# Fitting a minibinder to a fish SH2 domain

The surface this binder covers is a patchwork: an exposed β-strand, the loops around it, and one side of a helix, with charged residues set among tyrosines and valines. It belongs to an SH2 domain-containing protein from ray-finned fishes (Actinopteri). Our 91-residue minibinder meets it mainly with its first helix and fourth strand.

Target sequence: MAAALPVCYHGAMSRTECEDLLGKKNKDGAYLIRDSETIQGAMCLCVYKKRVVYTYRLLQTHNGQYTLTAGGVEETFFKNLEDLIRHYKRKNQGLAMHLRHSVKRKTVLPD

Starting binder: MSEEEEEEEEIRELLRRAIEDFERMFDELVERLRRRYGAENVKALPAIEFIVEKTKDGGYRLTITRYYVLGSKIRAFELEVPVLRKSSSSQ

Co-folded model of the target and the binder:
Amino acid sequence: MAAALPVCYHGAMSRTECEDLLGKKNKDGAYLIRDSETIQGAMCLCVYKKRVVYTYRLLQTHNGQYTLTAGGVEETFFKNLEDLIRHYKRKNQGLAMHLRHSVKRKTVLPD
Amino acid sequence: MSEEEEEEEEIRELLRRAIEDFERMFDELVERLRRRYGAENVKALPAIEFIVEKTKDGGYRLTITRYYVLGSKIRAFELEVPVLRKSSSSQ
């Protein structure tokens, strides 16, 4: 069975929805992954820091590995999204803000 | 100073900080690549590209790109940086 996608993956969430969600959370290091609106097949890793949402392109290679785009990658590839997330939770790995607070996709339940 | 002028000043400060963060990230990237591949094989190029869009809520979205040489290839480091307007949401 293929590994489950991380709880911070929100699929086709729009750029605007992501920005609103992270802005309302208003916690430095809050992060999520969404599909890219501009590059089919790509995703974005979005990290909040003081009213700015730093948005990195996240690509999957043809052999299934994940990497942040060429500008941020240093030729670093991950077998799955969880390994990528674990790596960038560490400080000083090249992001404007290391990943601290996973913003989980929510299942809306009847109140 | 009016609330609108204060928010515009804050947005200018956030834009400045986002550009500073981008430059730091780019410098750190180039430095790491130089250590990994040899200093003679990695060179930062001087051009910087900006695309600036106003968002519908009055904020801004920057796309910043710088280029570097790695071996025989030119590579790009690109980052999208939406800057959020504080009072754009309703209560």

Every complex here is a computed model, and every outcome is a prediction rather than a measurement. Each round tests substitutions in the incumbent, the best binder so far.

## Round 1: K to F at position 86

Is this variant worth synthesizing for tighter binding?

Result: No, it is predicted to bind far worse. Binder K86 sits in a loop and only grazes target R51, yet with phenylalanine the model finds no reliable pose. So faint a contact does not explain the loss.

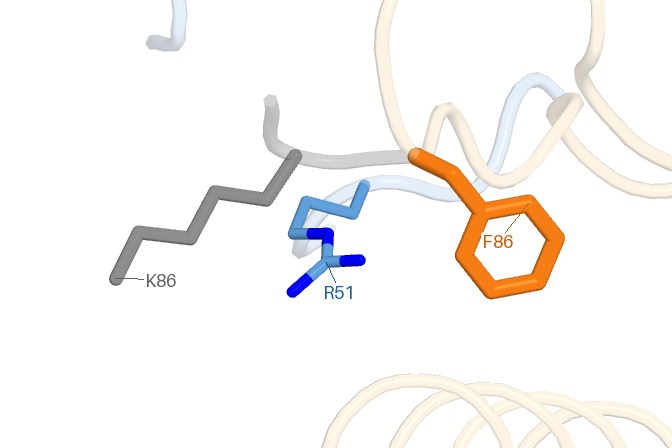
K to F at 86, overlaid on the incumbent's pose near target R51, with the old side chain gray, the new one orange and target residues blue. In every panel, a dashed line is a polar contact in that particular model; the text counts only contacts that most of the models share.

## Round 2: L to D at position 14, M to Q at position 25

Which way does binding move?

Result: Sharply downward, by prediction. On the incumbent's first helix, L14 rests against target R51, while M25 nestles among target Y54, Y56, G94, L95 and A96. Both greasy side chains turn polar and the pose becomes uncertain, though either could be responsible.

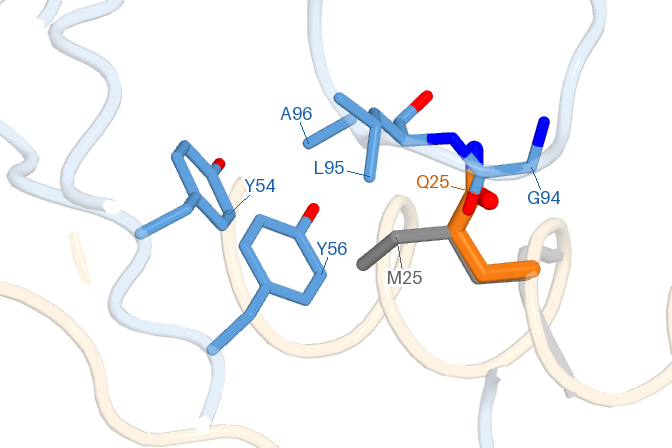
M to Q at 25, overlaid on the incumbent's pose by target Y54, Y56 and L95.

## Round 3: A to W at position 18, E to N at position 80

Is this pair bad news for binding?

Result: Yes, the prediction is very bad news, with no dependable pose. Binder A18 lies just off target V52 and Y54, where tryptophan may not fit. On the fourth strand, E80 forms a salt bridge with target R15 that neutral asparagine cannot replace.

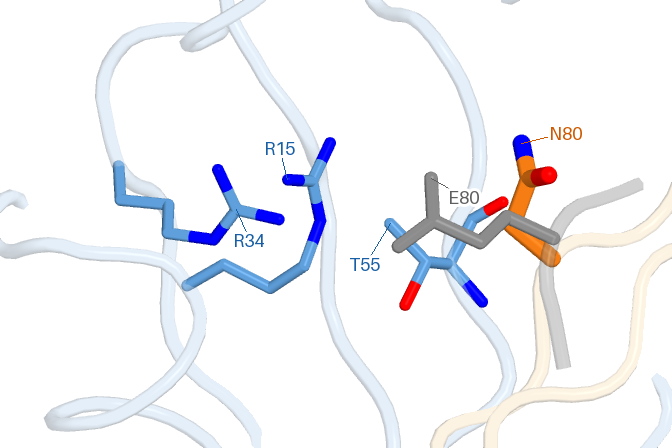
E to N at 80, overlaid on the incumbent's pose by target R15 and T55.

## Round 4: M to E at position 25, Y to A at position 67

Do these substitutions impair binding?

Result: Yes, predicted binding suffers badly, and no convincing pose emerges. Glutamate brings a charge to M25's largely nonpolar seat by target Y56 and L95. Binder Y67 has no lasting target contact, but removing its ring might unsettle the fold.

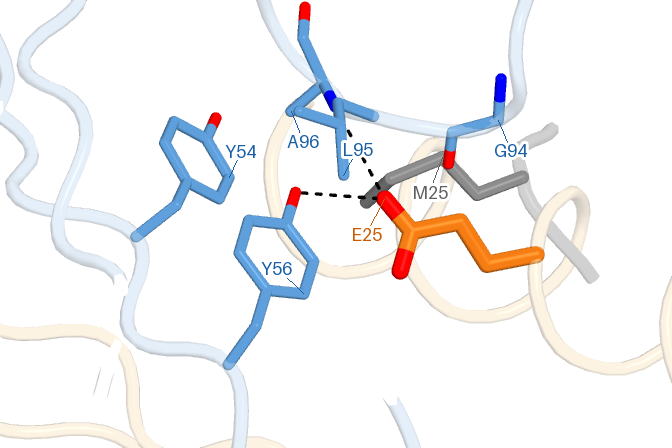
M to E at 25, with target Y54, Y56 and L95.

## Round 5: A to S at position 18, R to F at position 36

Is this pair worth making?

Result: No, expect much weaker binding. Both helix positions are marginal contacts, A18 with target V52 and Y54, and R36 with target E75. The contacts offer little explanation for why the model no longer settles on a pose.

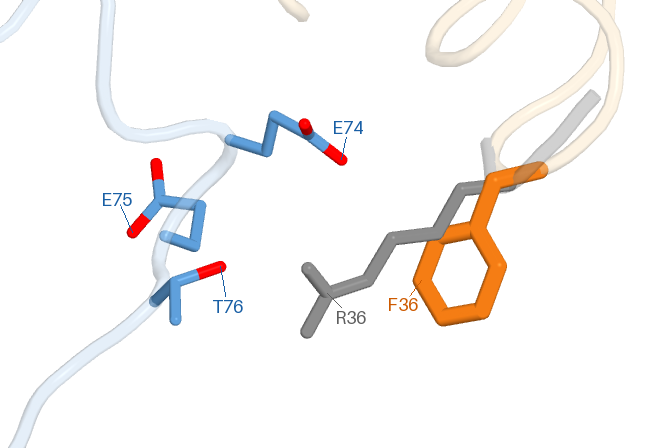
R to F at 36, overlaid on the incumbent's pose near target E74 and E75.

## Round 6: L to A at position 29, E to Q at position 80

In which direction does binding go?

Result: Far downward in the model, with no trustworthy pose. Glutamine keeps roughly E80's shape but lacks the charge that pairs with target R15. Helix residue L29 only brushes target G72, though shrinking it could matter within the binder.

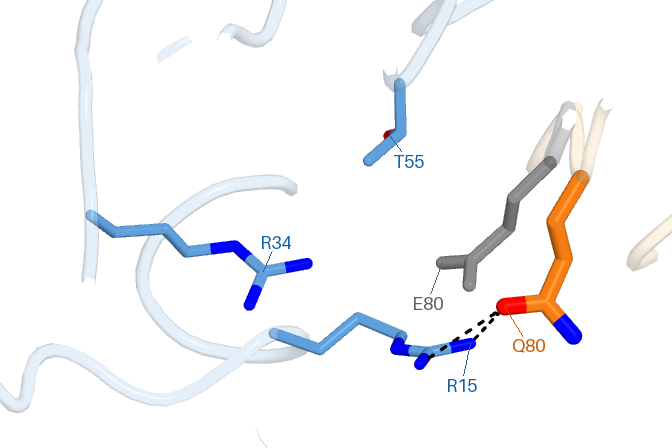
E to Q at 80, with target R15 and T55.

## Round 7: Y to N at position 68, E to A at position 80

Should we take these as bad news?

Result: Yes, predicted binding falls steeply and the pose is again uncertain. Binder Y68, on the third strand, scarcely reaches target G71. Alanine at 80 cannot bridge to target R15, a loss shared with asparagine and glutamine. That points to the charge, but each came with a second substitution.

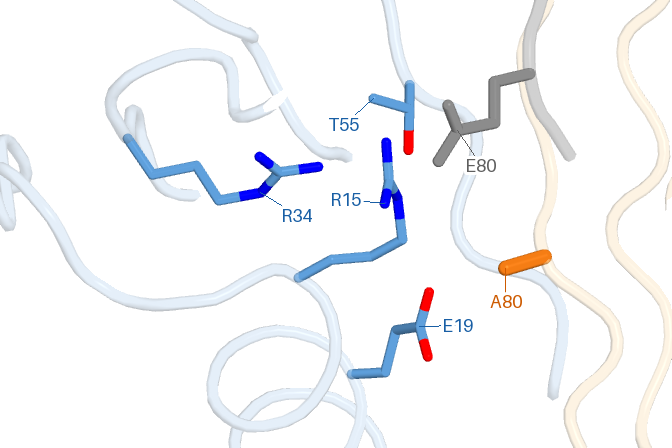
E to A at 80, overlaid on the incumbent's pose by target R15, E19 and T55.

## Round 8: R to E at position 61, L to Y at position 79

Does this combination hurt binding?

Result: Yes, severely, according to the model, which cannot place the binder with confidence. On the third strand, R61 bridges to target E19, which glutamate would repel. On the fourth, L79 leans on target Y56, where tyrosine may be too bulky.

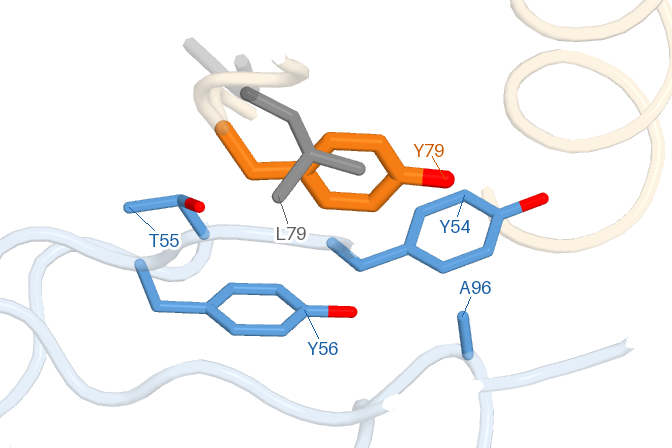
L to Y at 79, with target Y54, T55 and Y56.

## Round 9: R to M at position 17, R to N at position 61

Would this variant be worth synthesizing?

Result: Yes, it is predicted to bind better and becomes the incumbent. Helix residue R17 hydrogen-bonds to the backbone of target K50, but puts positive charge beside that lysine. Methionine trades the bond for uncharged packing against target K50 and V52. N61 gives up the bridge to target E19 and only skims target R15. Relief from like-charge repulsion at either site may explain the gain.

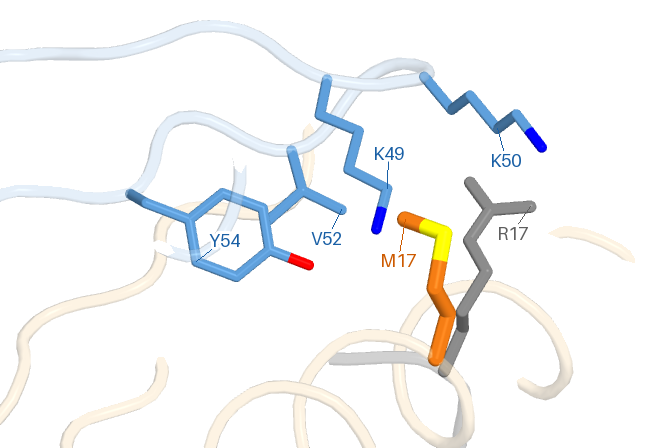
R to M at 17, with target K49, K50 and V52.

## Round 10: L to R at position 84

Where does this take binding?

Result: A long way down, the model predicts, with no reliable pose. Binder loop residue L84 lies against target E19, R51 and V53, and its backbone hydrogen-bonds to R51. Arginine probably suits this snug spot poorly, adding charge beside the target's own arginine.

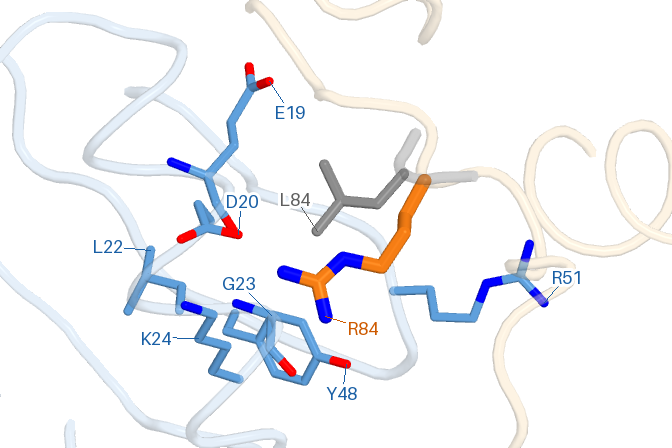
L to R at 84, overlaid on the incumbent's pose by target E19, Y48 and R51.

## Round 11: R to F at position 75

Is phenylalanine here bad news?

Result: Neither good nor bad; predicted binding holds and the incumbent stays. On the fourth strand, R75 hydrogen-bonds to the backbone of target G72. Phenylalanine instead rests on target G72 and V73, while binder A76 gains a backbone bond to G72. The exchange appears even.

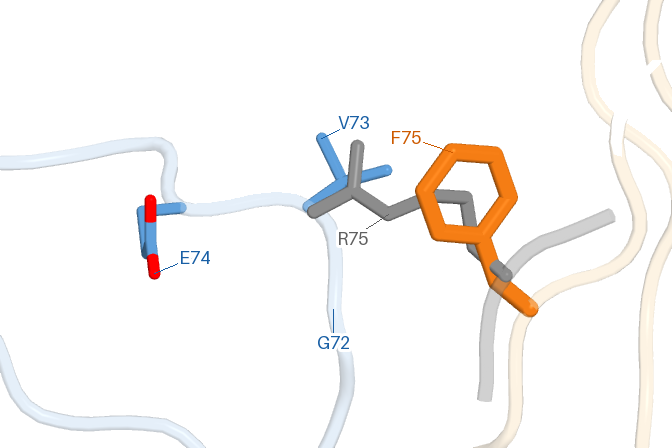
R to F at 75, with target G72 and V73.

## Round 12: D to F at position 21

Does this impair binding?

Result: Yes, the predicted loss is large. Helix residue D21 makes a salt bridge with target K49 and a hydrogen bond with target Y54. Phenylalanine touches target Y54, L95 and A96 but supplies neither bond, and binder M17 loses its packing. Greasy contact seems a poor replacement for this polar anchor.

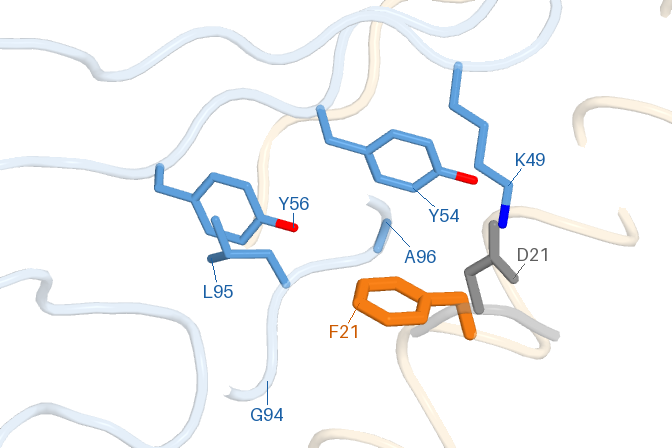
D to F at 21, with target K49, Y54, L95 and A96.

## Round 13: F to Y at position 77

Is the tyrosine variant worth making?

Result: Yes, with better predicted binding it takes over as incumbent. Both rings sit on the fourth strand against target A70. The added hydroxyl shows no new bond, so the contacts leave this gain unexplained.

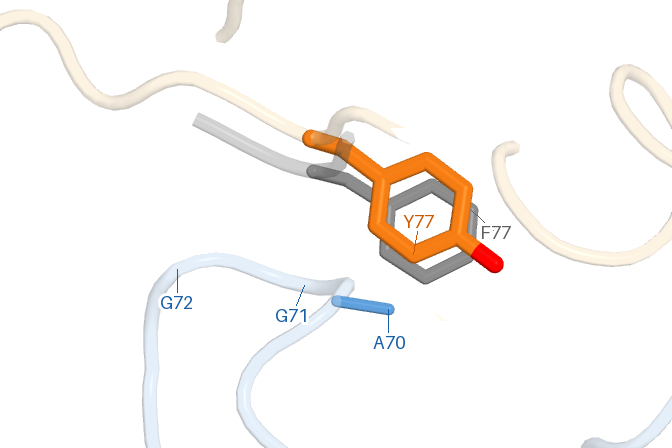
F to Y at 77, with target A70, G71 and G72.

## Round 14: N to R at position 61, P to K at position 82

Which way does binding shift?

Result: Upward, by prediction, and both substitutions carry forward. Restored R61 bridges to target E19 again, despite its closeness to target R15. On the fourth strand, K82 adds its own bridge to E19, giving up proline's packing on target V53 but keeping the backbone bond. Binder L84 loses its packing on E19 and V53. Positive charge around E19 plausibly helps, though neither substitution is tested alone.

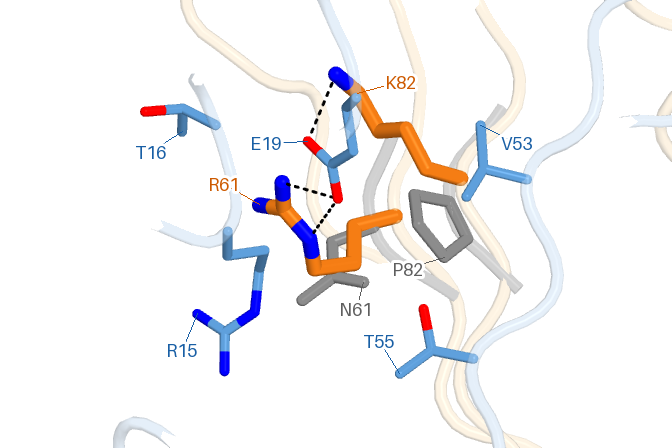
P to K at 82 and N to R at 61, with target R15, E19 and V53.

## Round 15: L to I at position 79

Is this swap bad news for the binder?

Result: No, nor good; modelled binding is level, so L79 stays. Isoleucine meets target Y56 just as leucine does, suggesting that either medium-sized hydrophobic side chain serves.

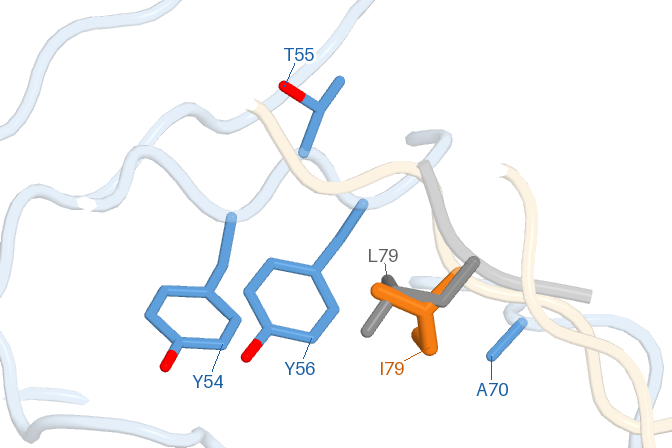
L to I at 79, with target Y54, Y56 and A70.

## Round 16: M to Q at position 17

Does glutamine weaken binding?

Result: No, predicted binding is intact, and the incumbent keeps M17. Glutamine loses methionine's packing on target K50 and V52, only grazing target K49 and K50. Being uncharged beside those lysines may matter more than packing.

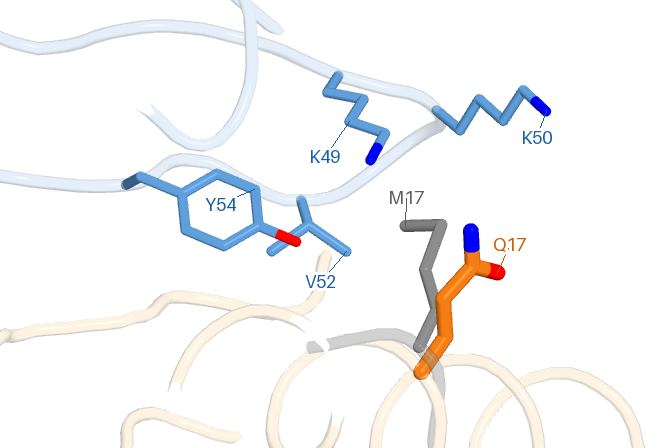
M to Q at 17, with target K49, K50 and V52.

## Round 17: M to Q at position 25, V to I at position 81

Is this pair worth synthesizing for tighter binding?

Result: Probably not; predicted binding is unchanged and the incumbent stands. Q25 keeps most of methionine's packing and adds hydrogen bonds to target Y56 and the backbone of target A96. Strand residue I81 rests on target Y54 as valine does. Glutamine's acceptance here casts suspicion on aspartate at 14 in round 2, although the surrounding binder differs.

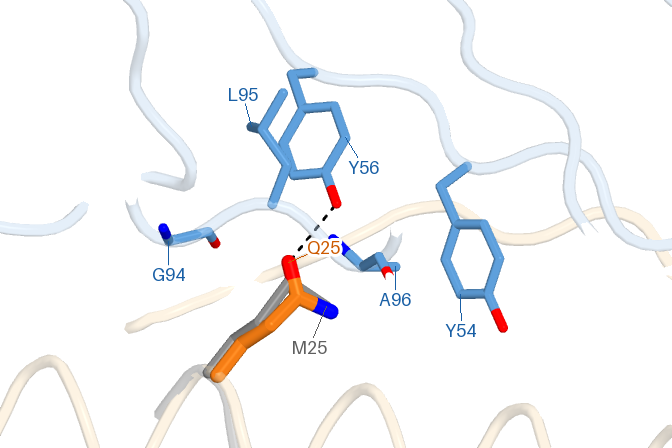
M to Q at 25, with target Y56, L95 and A96.

## Round 18: D to L at position 21, K to Y at position 82

How does binding move with these two?

Result: Steeply downward in the prediction, so neither is kept. L21 still touches target Y54 and A96, but loses the bridge to target K49 and the hydrogen bond to Y54. Y82 lies against target E19 and V53 without lysine's salt bridge. Round 12 suggests that losing D21 could be enough.

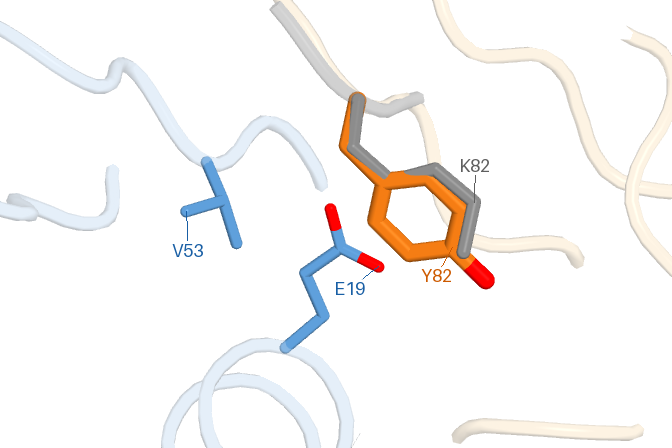
K to Y at 82, with target E19 and V53.

## What this target wants

The best design comes from round 14 and is predicted to bind far better than the start, with a confidently modelled interface. Its net substitutions are R to M at position 17, F to Y at position 77 and P to K at position 82.

Final binder: MSEEEEEEEEIRELLRMAIEDFERMFDELVERLRRRYGAENVKALPAIEFIVEKTKDGGYRLTITRYYVLGSKIRAYELEVKVLRKSSSSQ

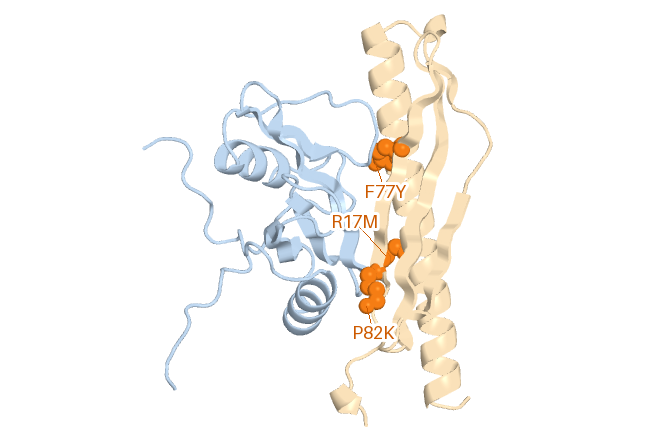
The final complex, with the target pale blue, the binder pale orange and side chains that differ from the start as orange spheres.

The predictions favor a binder that pairs its backbone with the target's at V53, T55 and A70, using binder positions 82, 80 and 78. Around that seam they favor matched charges: binder D21 for target K49, E80 for target R15, R61 and K82 for target E19, and the untested E7 and E10 for target R51. Of these, D21 has the most direct support.

They also favor leucine at binder position 84, tyrosine at 77, leucine or isoleucine at 79, and uncharged methionine or glutamine at 17 and 25. They argue against hydrophobic replacements at 21, arginine at 84 and phenylalanine at 86. Removing the charge at 80 or adding one at 14 or 25 also looks risky, though that evidence comes only from paired substitutions.